Substitutions in a nanobody against a helix-turn-helix protein from Eubacteriales

The nanobody covers a surface of this Eubacteriales helix-turn-helix protein made up mainly of a short helix, which exposes a phenylalanine among acidic and amide side chains, and the loops on either side. All structures and binding outcomes described here come from computation, and none has been measured.

Target sequence: MLDYIVIGSRIRKFRQERGITQEDLAFQVNTSTAYISNIERGIKKPSLQKLAEIADVLHVTVNDFIYISPSTANPNFDRDLQYMISMCTPEKQRKITKNIAEIIKMFLSE

Starting nanobody: QVQLQESGGGLVQAGESLRLSCAASGGTDSIKKMGWFRQAPGKEREFVASITVSDGTTYAMDFVKGRFTISRDNSKNTLYLQMNSLKPEDTAVYYCAASVYFYDGWIDYFKVYWGQGTQVTVSS

Computed backbone of the complex, before any changes:
């Protein structure tokens, strides 16, 4: 069901994108650096509570760690898109809105 | 940029107490969390305790729980670690840490600032 190697690799990716060390993340969620390292390698299976804490620190959602995308050929993309947007933080929704506006501007300027 | 200066380290005998201080300056209004780490010779630096600035919530790792108390004086931007019942295995360089949150227009992230460390030596 859950793939902890995928979950761990996503935690590592989000952390690295933000320039945060394993030590820095451990500080934020009140744990040892070794525990963070073991989560990222898929060796430890963190609780839902711990995943939620890590997600909050990285400004993502637990679903960003666990979601496995269905096929991109889904023709009812509008329903899936609405669901994915509803799981985003207000900050991510604002980023999505900004990106959409830039894309629209490009098409309008031609 | 946040700057951190630790003080209060020294040589003590087992069973005695020390109080470490960490003075924060430079952009301190953006600090969301402060804490203490320690590094014994030949070992990795390890998390000891933290305090959340907004509500004063504290956490301490099990190996120091009941012996060490973290606190903060908001008016002085000073972090404390009261270390009681010290043991030889508490011998380490103790580092103050502070996290600051940013928004860069696209994502939120944080940065952790570190002090230079203060030596604590506990003799048996």

Residues are numbered sequentially along each chain, not by an antibody scheme. In the starting design, binder Lys33, Phe37, Phe47, Ser50, Ala97, Ser99 and Val112 surround target Phe27. Binder Lys33 and Ser50 hydrogen-bond to target Asn30, and binder Arg45 forms a salt bridge with target Glu23. Every substitution is in the binder, and each variant is built on and compared with the best design so far.

Variant 1. G35D changes a CDR1 glycine that grazes target Phe27. In CDR3, Y101N replaces a hydrogen-bond partner of target Gln28, and D108P a residue that lies against target His59 and bonds to it through the backbone. The predicted effect on binding is strongly unfavorable. No reliable pose emerges, so the new contacts are unknown. A charge beside the Phe27 ring could be costly, but the three effects cannot be separated.

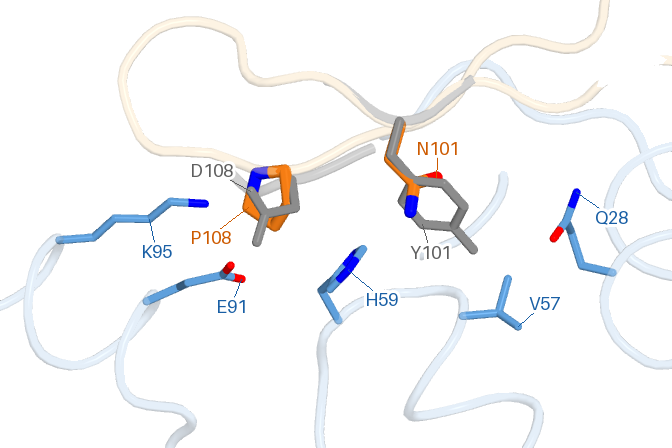
D108P and Y101N laid onto the earlier pose near target Gln28, Val57 and His59, with old side chains gray, new ones orange and target residues blue. In every panel, a dashed line is a polar contact in that particular model; a bond that most other predictions lack is treated as absent in the text.

Variant 2. G35S and Y101L alter the same neighbors of target Phe27 and Gln28, while Y103Q replaces a CDR3 tyrosine with no consistent target contact. Per the model, the combination probably lowers affinity greatly. Again the binder cannot be placed with confidence. Position 35 may have little room for a side chain, although it is not tested alone.

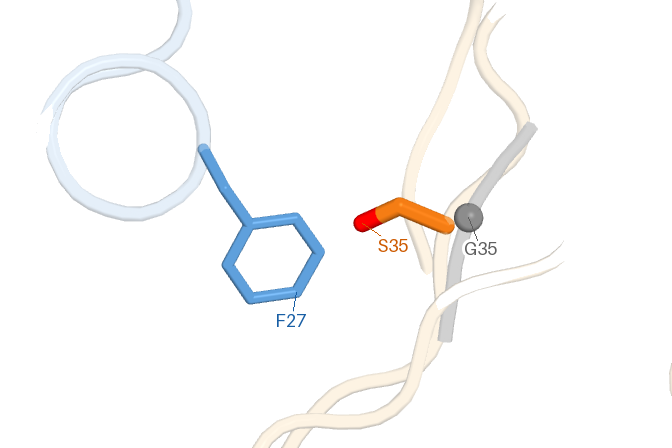
G35S beside target Phe27.

Variant 3. S50N changes a CDR2 serine that touches target Phe27 and hydrogen-bonds to Asn30. In CDR3, Y109S removes a ring resting on target Arg18, and F110R one lying against target Ile20, Gln28 and Val57. Introduced together, they give a severely compromised predicted affinity. There is no dependable pose to inspect. Arginine is plausibly a poor match for the largely nonpolar Ile20 and Val57 patch, but either other substitution could contribute. The starting design remains the best so far.

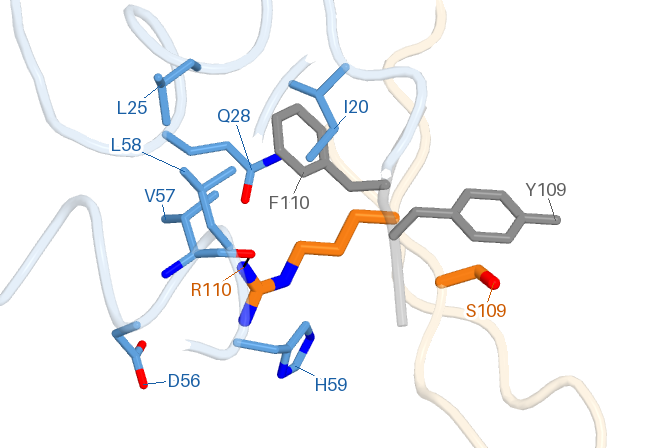
F110R and Y109S with target Ile20, Gln28, Val57 and His59.

Variant 4. W106V replaces a CDR3 tryptophan that contacts target Lys98, and I107R an isoleucine that only brushes target Arg18. The computed effect on binding is favorable. Val106 has no steady partner in this model, and Arg107 sits near the like charge of Arg18, so the contacts do not explain the gain. Both substitutions are carried forward.

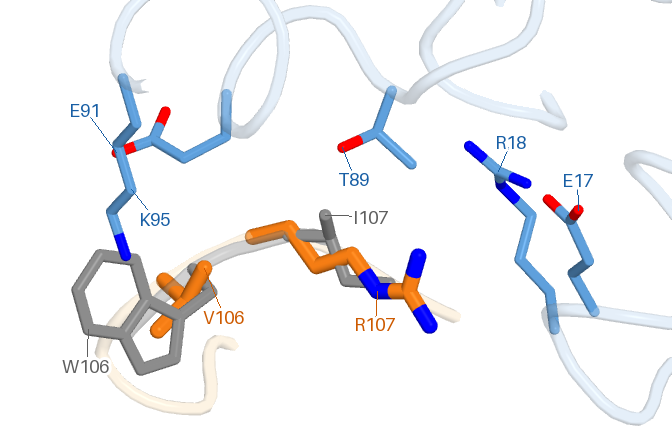
I107R and W106V near target Glu17, Arg18 and Lys95, with the old binder laid onto the new pose.

Variant 5. Y109N replaces a tyrosine that, in the best design so far, makes only a glancing contact with target His59. Per the model, it probably boosts affinity. Asn109 lies against target Arg18 and hydrogen-bonds to its backbone, and binder Arg107 now also rests on Arg18. A short amide seems to anchor this part of CDR3 better than a loosely engaged ring. Y109N is retained.

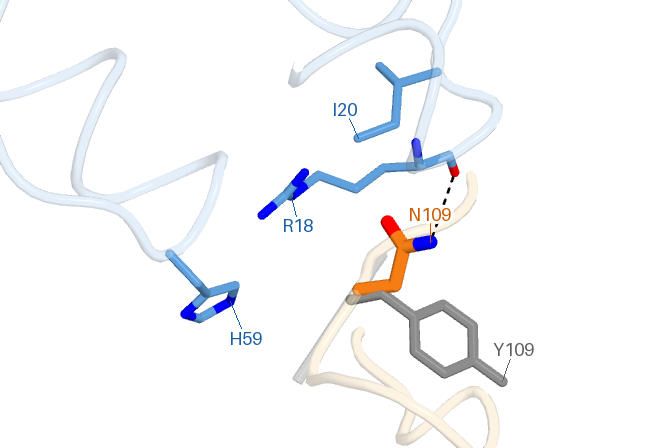
Y109N with target Arg18, Ile20 and His59.

Variant 6. S99D changes a CDR3 serine that touches target Phe27 and hydrogen-bonds to Gln28. F110M replaces the ring contacting target Ile20, Asp24, Gln28 and Val57. The pair gives a predicted affinity that is heavily compromised. Asp99 keeps the hydrogen bond, whereas Met110 reaches only Ile20 and Gln28. The cost may come from burying a carboxylate beside Phe27, from thinner packing at position 110, or from both.

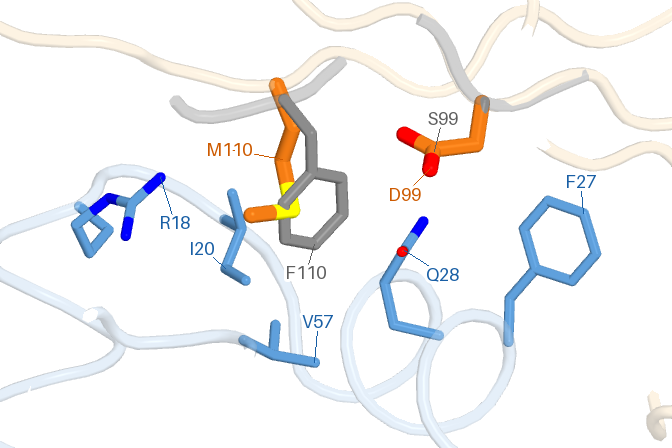
F110M and S99D near target Ile20, Phe27, Gln28 and Val57, with the old binder laid onto the new pose.

Variant 7. Y59S shortens a CDR2 residue lying on target Asn30, R107D reverses the charge beside target Arg18, and D108N neutralizes a neighbor of target His59. The modelled effect on binding is strongly unfavorable. Ser59 still touches Asn30, Asp107 forms a salt bridge with Arg18, Asn108 makes a backbone hydrogen bond to His59, and binder Trp114 bonds to target Asp24. However, framework Phe37 loses its contact with target Glu23, and Phe47 its contact with Phe27. The new polar links apparently fail to offset looser packing on the central helix.

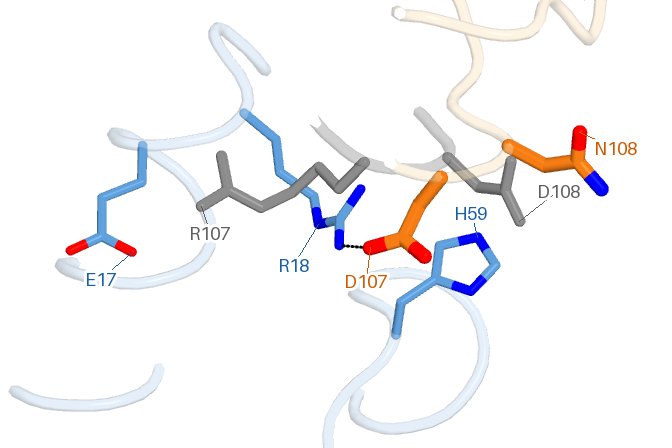
R107D and D108N with target Glu17, Arg18 and His59.

Variant 8. F110L replaces the ring that meets target Ile20, Asp24, Gln28 and Val57. Per the model, it probably leaves affinity about the same. Leu110 keeps all of these partners except Val57. Binder Lys33 gains a contact with Gln28, while a few others lapse, including the hydrogen bond from binder Tyr101 to Gln28. A branched hydrophobic side chain thus seems an adequate stand-in for the ring. With no clear gain, Phe110 stays.

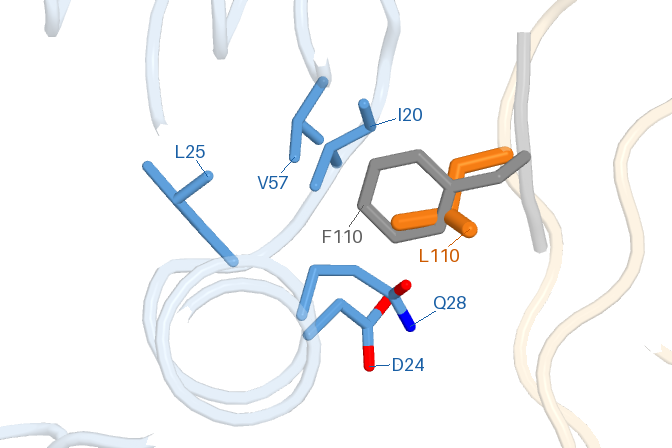
F110L among target Ile20, Asp24, Gln28 and Val57.

Variant 9. V112Y enlarges a CDR3 valine that sits against target Asp24 and Phe27. Introduced into the binder, it gives a sharply reduced predicted affinity. Tyr112 keeps both contacts and adds a hydrogen bond to target Gln28, but binder Ser99 loses Phe27, Tyr101 loses its bond to Gln28, and Arg107 no longer rests on Arg18. The large ring probably crowds its neighbors out of position.

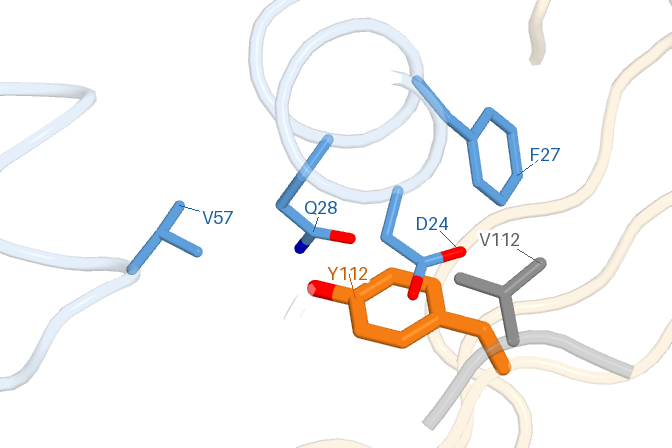
V112Y with target Asp24, Phe27 and Gln28.

Variant 10. G35V adds a side chain where glycine skims target Phe27, and S99D again replaces the serine that meets Phe27 and bonds to Gln28. The predicted effect on binding is strongly unfavorable. Val35 now touches Phe27, and Asp99 keeps the serine's contacts. Binder Glu44 and Arg107 gain contacts with target Ala34 and His59, respectively, but the Phe37 and Phe47 contacts lost in variant 7 disappear again, as does the Tyr101 hydrogen bond. Filling the space beside Phe27 may displace the binder, although Asp99, shared with variant 6, is equally suspect.

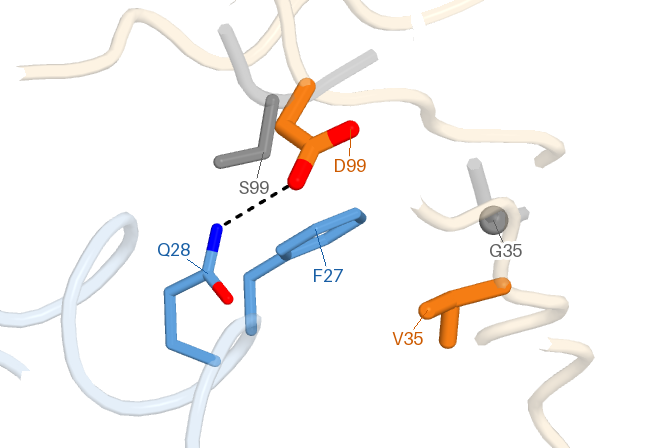
S99D and G35V beside target Phe27 and Gln28.

Variant 11. Y59I replaces the tyrosine on target Asn30, and S99Y the serine beside target Phe27 and Gln28. Per the model, the pair probably lowers affinity greatly. The resulting pose is too uncertain to interpret. Tyrosine may be too large for position 99, but the change at binder position 59 could also matter.

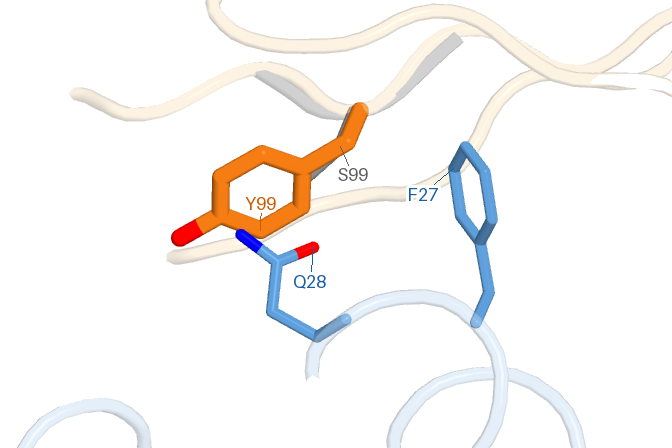
S99Y laid onto the earlier pose beside target Phe27 and Gln28.

Variant 12. S50L removes a hydroxyl that hydrogen-bonds to target Asn30, and F110M again replaces the ring on target Ile20, Asp24, Gln28 and Val57. Together they give a severely compromised predicted affinity. No trustworthy pose is found. Leucine adds bulk and cannot make the serine's bond, which could explain the loss, but Met110 also appears in the unfavorable variant 6. The best design so far is still variant 5.

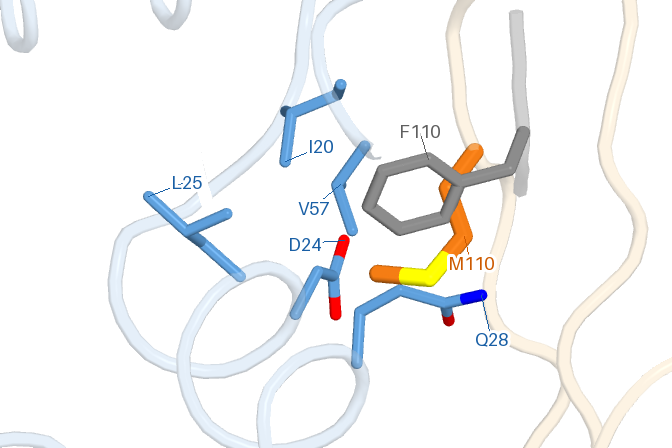
F110M laid onto the earlier pose near target Ile20, Asp24, Gln28 and Val57.

Variant 13. Y101E replaces the tyrosine bonded to target Gln28, D108P the aspartate against target His59, and V112T the valine on target Asp24 and Phe27. The computed effect on binding is favorable. Glu101 has no lasting target contact, Pro108 touches both His59 and target Tyr83, and Thr112 keeps Phe27 while hydrogen-bonding to Asp24. Threonine adds a hydroxyl with almost no change in size, and proline may stiffen the loop, but no single substitution can be credited. The result suggests that the Tyr101 bond is dispensable and that Pro108 is not in itself what undermines variant 1. All three are carried forward.

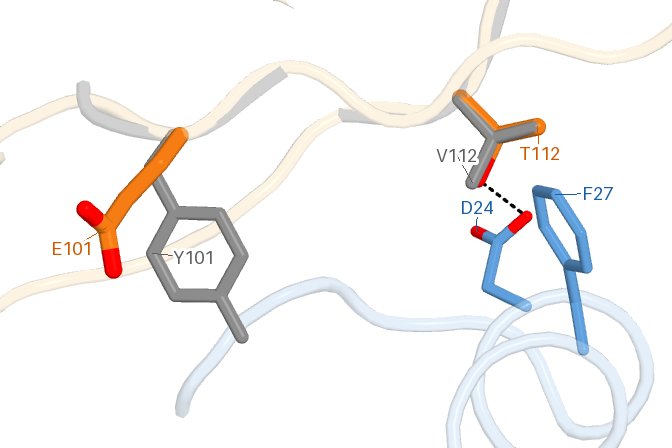
V112T and Y101E near target Asp24 and Phe27, with the old binder laid onto the new pose.

Variant 14. S99T adds a methyl group to the serine that touches target Phe27 and bonds to Gln28. Per the model, it probably makes little difference to affinity. Thr99 keeps the hydrogen bond and leans on Gln28 instead of Phe27. A small, neutral hydroxyl side chain appears to suit this site, consistent with the poor showing of variants carrying aspartate or tyrosine here. Ser99 is kept.

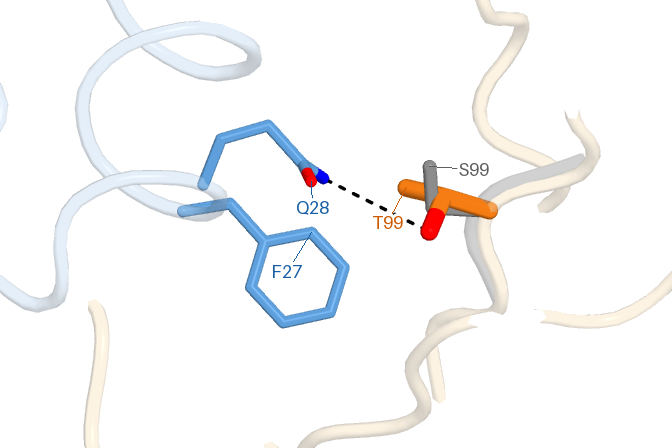
S99T beside target Phe27 and Gln28.

Variant 15. Y59K replaces the tyrosine on target Asn30, Y103L a tyrosine that now rests on target Tyr83, and T112Q the threonine that bonds to target Asp24 and touches Phe27. The three give a predicted affinity that is heavily compromised. Lys59 and Gln112 preserve the earlier contacts, while Leu103 only grazes Tyr83. Weaker ring packing at position 103 or extra length at 112 may contribute, but the contacts do not fully account for so large a drop.

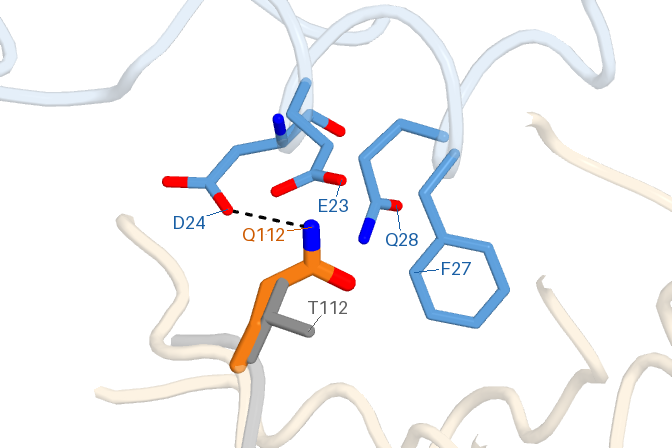
T112Q with target Glu23, Asp24, Phe27 and Gln28.

Variant 16. A97Y enlarges a CDR3 alanine against target Phe27, and Y103F removes the hydroxyl from the ring on target Tyr83. The modelled effect on binding is unfavorable. Tyr97 touches Phe27 and bonds to target Asp24, and Phe103 reaches target Met87 as well as Tyr83. Meanwhile, binder Ser99 and Thr112 both lose Phe27, and Phe47 loses target Thr31. Crowding by Tyr97 is a plausible cause, though it is not isolated.

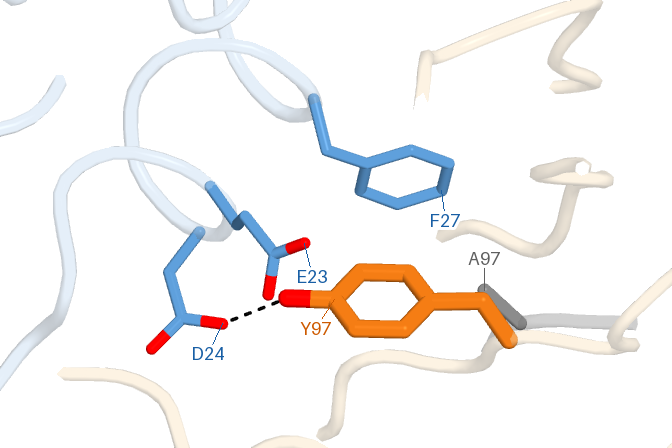
A97Y with target Glu23, Asp24 and Phe27.

Variant 17. Y103P replaces the tyrosine lying on target Tyr83. Per the model, it probably lowers affinity. Pro103 gives up Tyr83 and only brushes target Met87, and binder Asn109 loses its hydrogen bond to the Arg18 backbone. Proline likely both removes useful aromatic packing and reshapes CDR3. Tyr103 is retained.

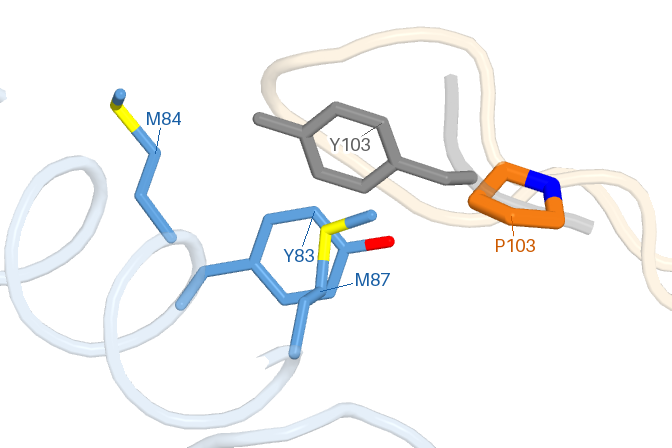
Y103P with target Tyr83, Met84 and Met87.

The best design overall is variant 13, which carries Y101E, W106V, I107R, D108P, Y109N and V112T, all in CDR3. It is predicted to bind far better than the starting design, and its interface is modelled with confidence.

Final nanobody: QVQLQESGGGLVQAGESLRLSCAASGGTDSIKKMGWFRQAPGKEREFVASITVSDGTTYAMDFVKGRFTISRDNSKNTLYLQMNSLKPEDTAVYYCAASVEFYDGVRPNFKTYWGQGTQVTVSS

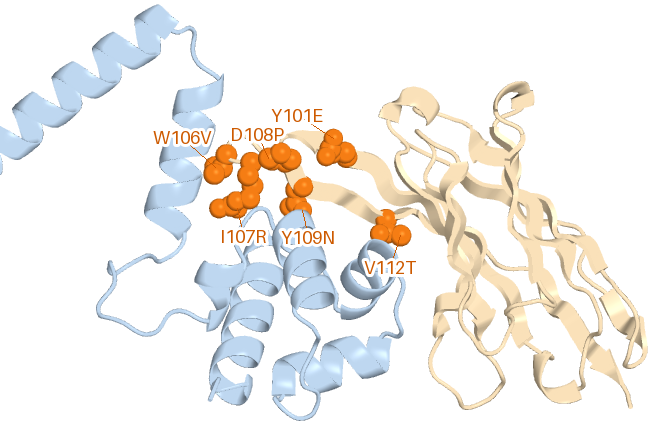
The final complex, with the target pale blue, the binder pale orange and side chains that differ from the start shown as orange spheres.

The predictions favor a binder that encloses target Phe27 with framework rings at positions 37 and 47 and small residues nearby: glycine at 35, serine at 50, alanine at 97, serine or threonine at 99, and threonine at 112. Polar partners ring this center, with binder Lys33 and Ser50 bonding to target Asn30, Arg45 to Glu23, Ser99 to Gln28 and Thr112 to Asp24. Binder Tyr59 also covers Asn30, and every variant replacing it fares poorly, though none does so alone.

Further along CDR3, the predictions favor phenylalanine or leucine at 110 against target Ile20, asparagine at 109 for the Arg18 backbone, and an aromatic ring at 103 on Tyr83. In the final model, binder Pro108 lies on target His59 and Tyr83, Val106 touches target Asp80, and Arg107 forms a salt bridge with Asp80 despite its proximity to Arg18. The changes to avoid are proline at 103, bulky side chains around Phe27 and, less certainly, acidic ones at 35 or 99. An added hydrogen bond or salt bridge is not predicted to pay when it comes at the expense of packing around that ring.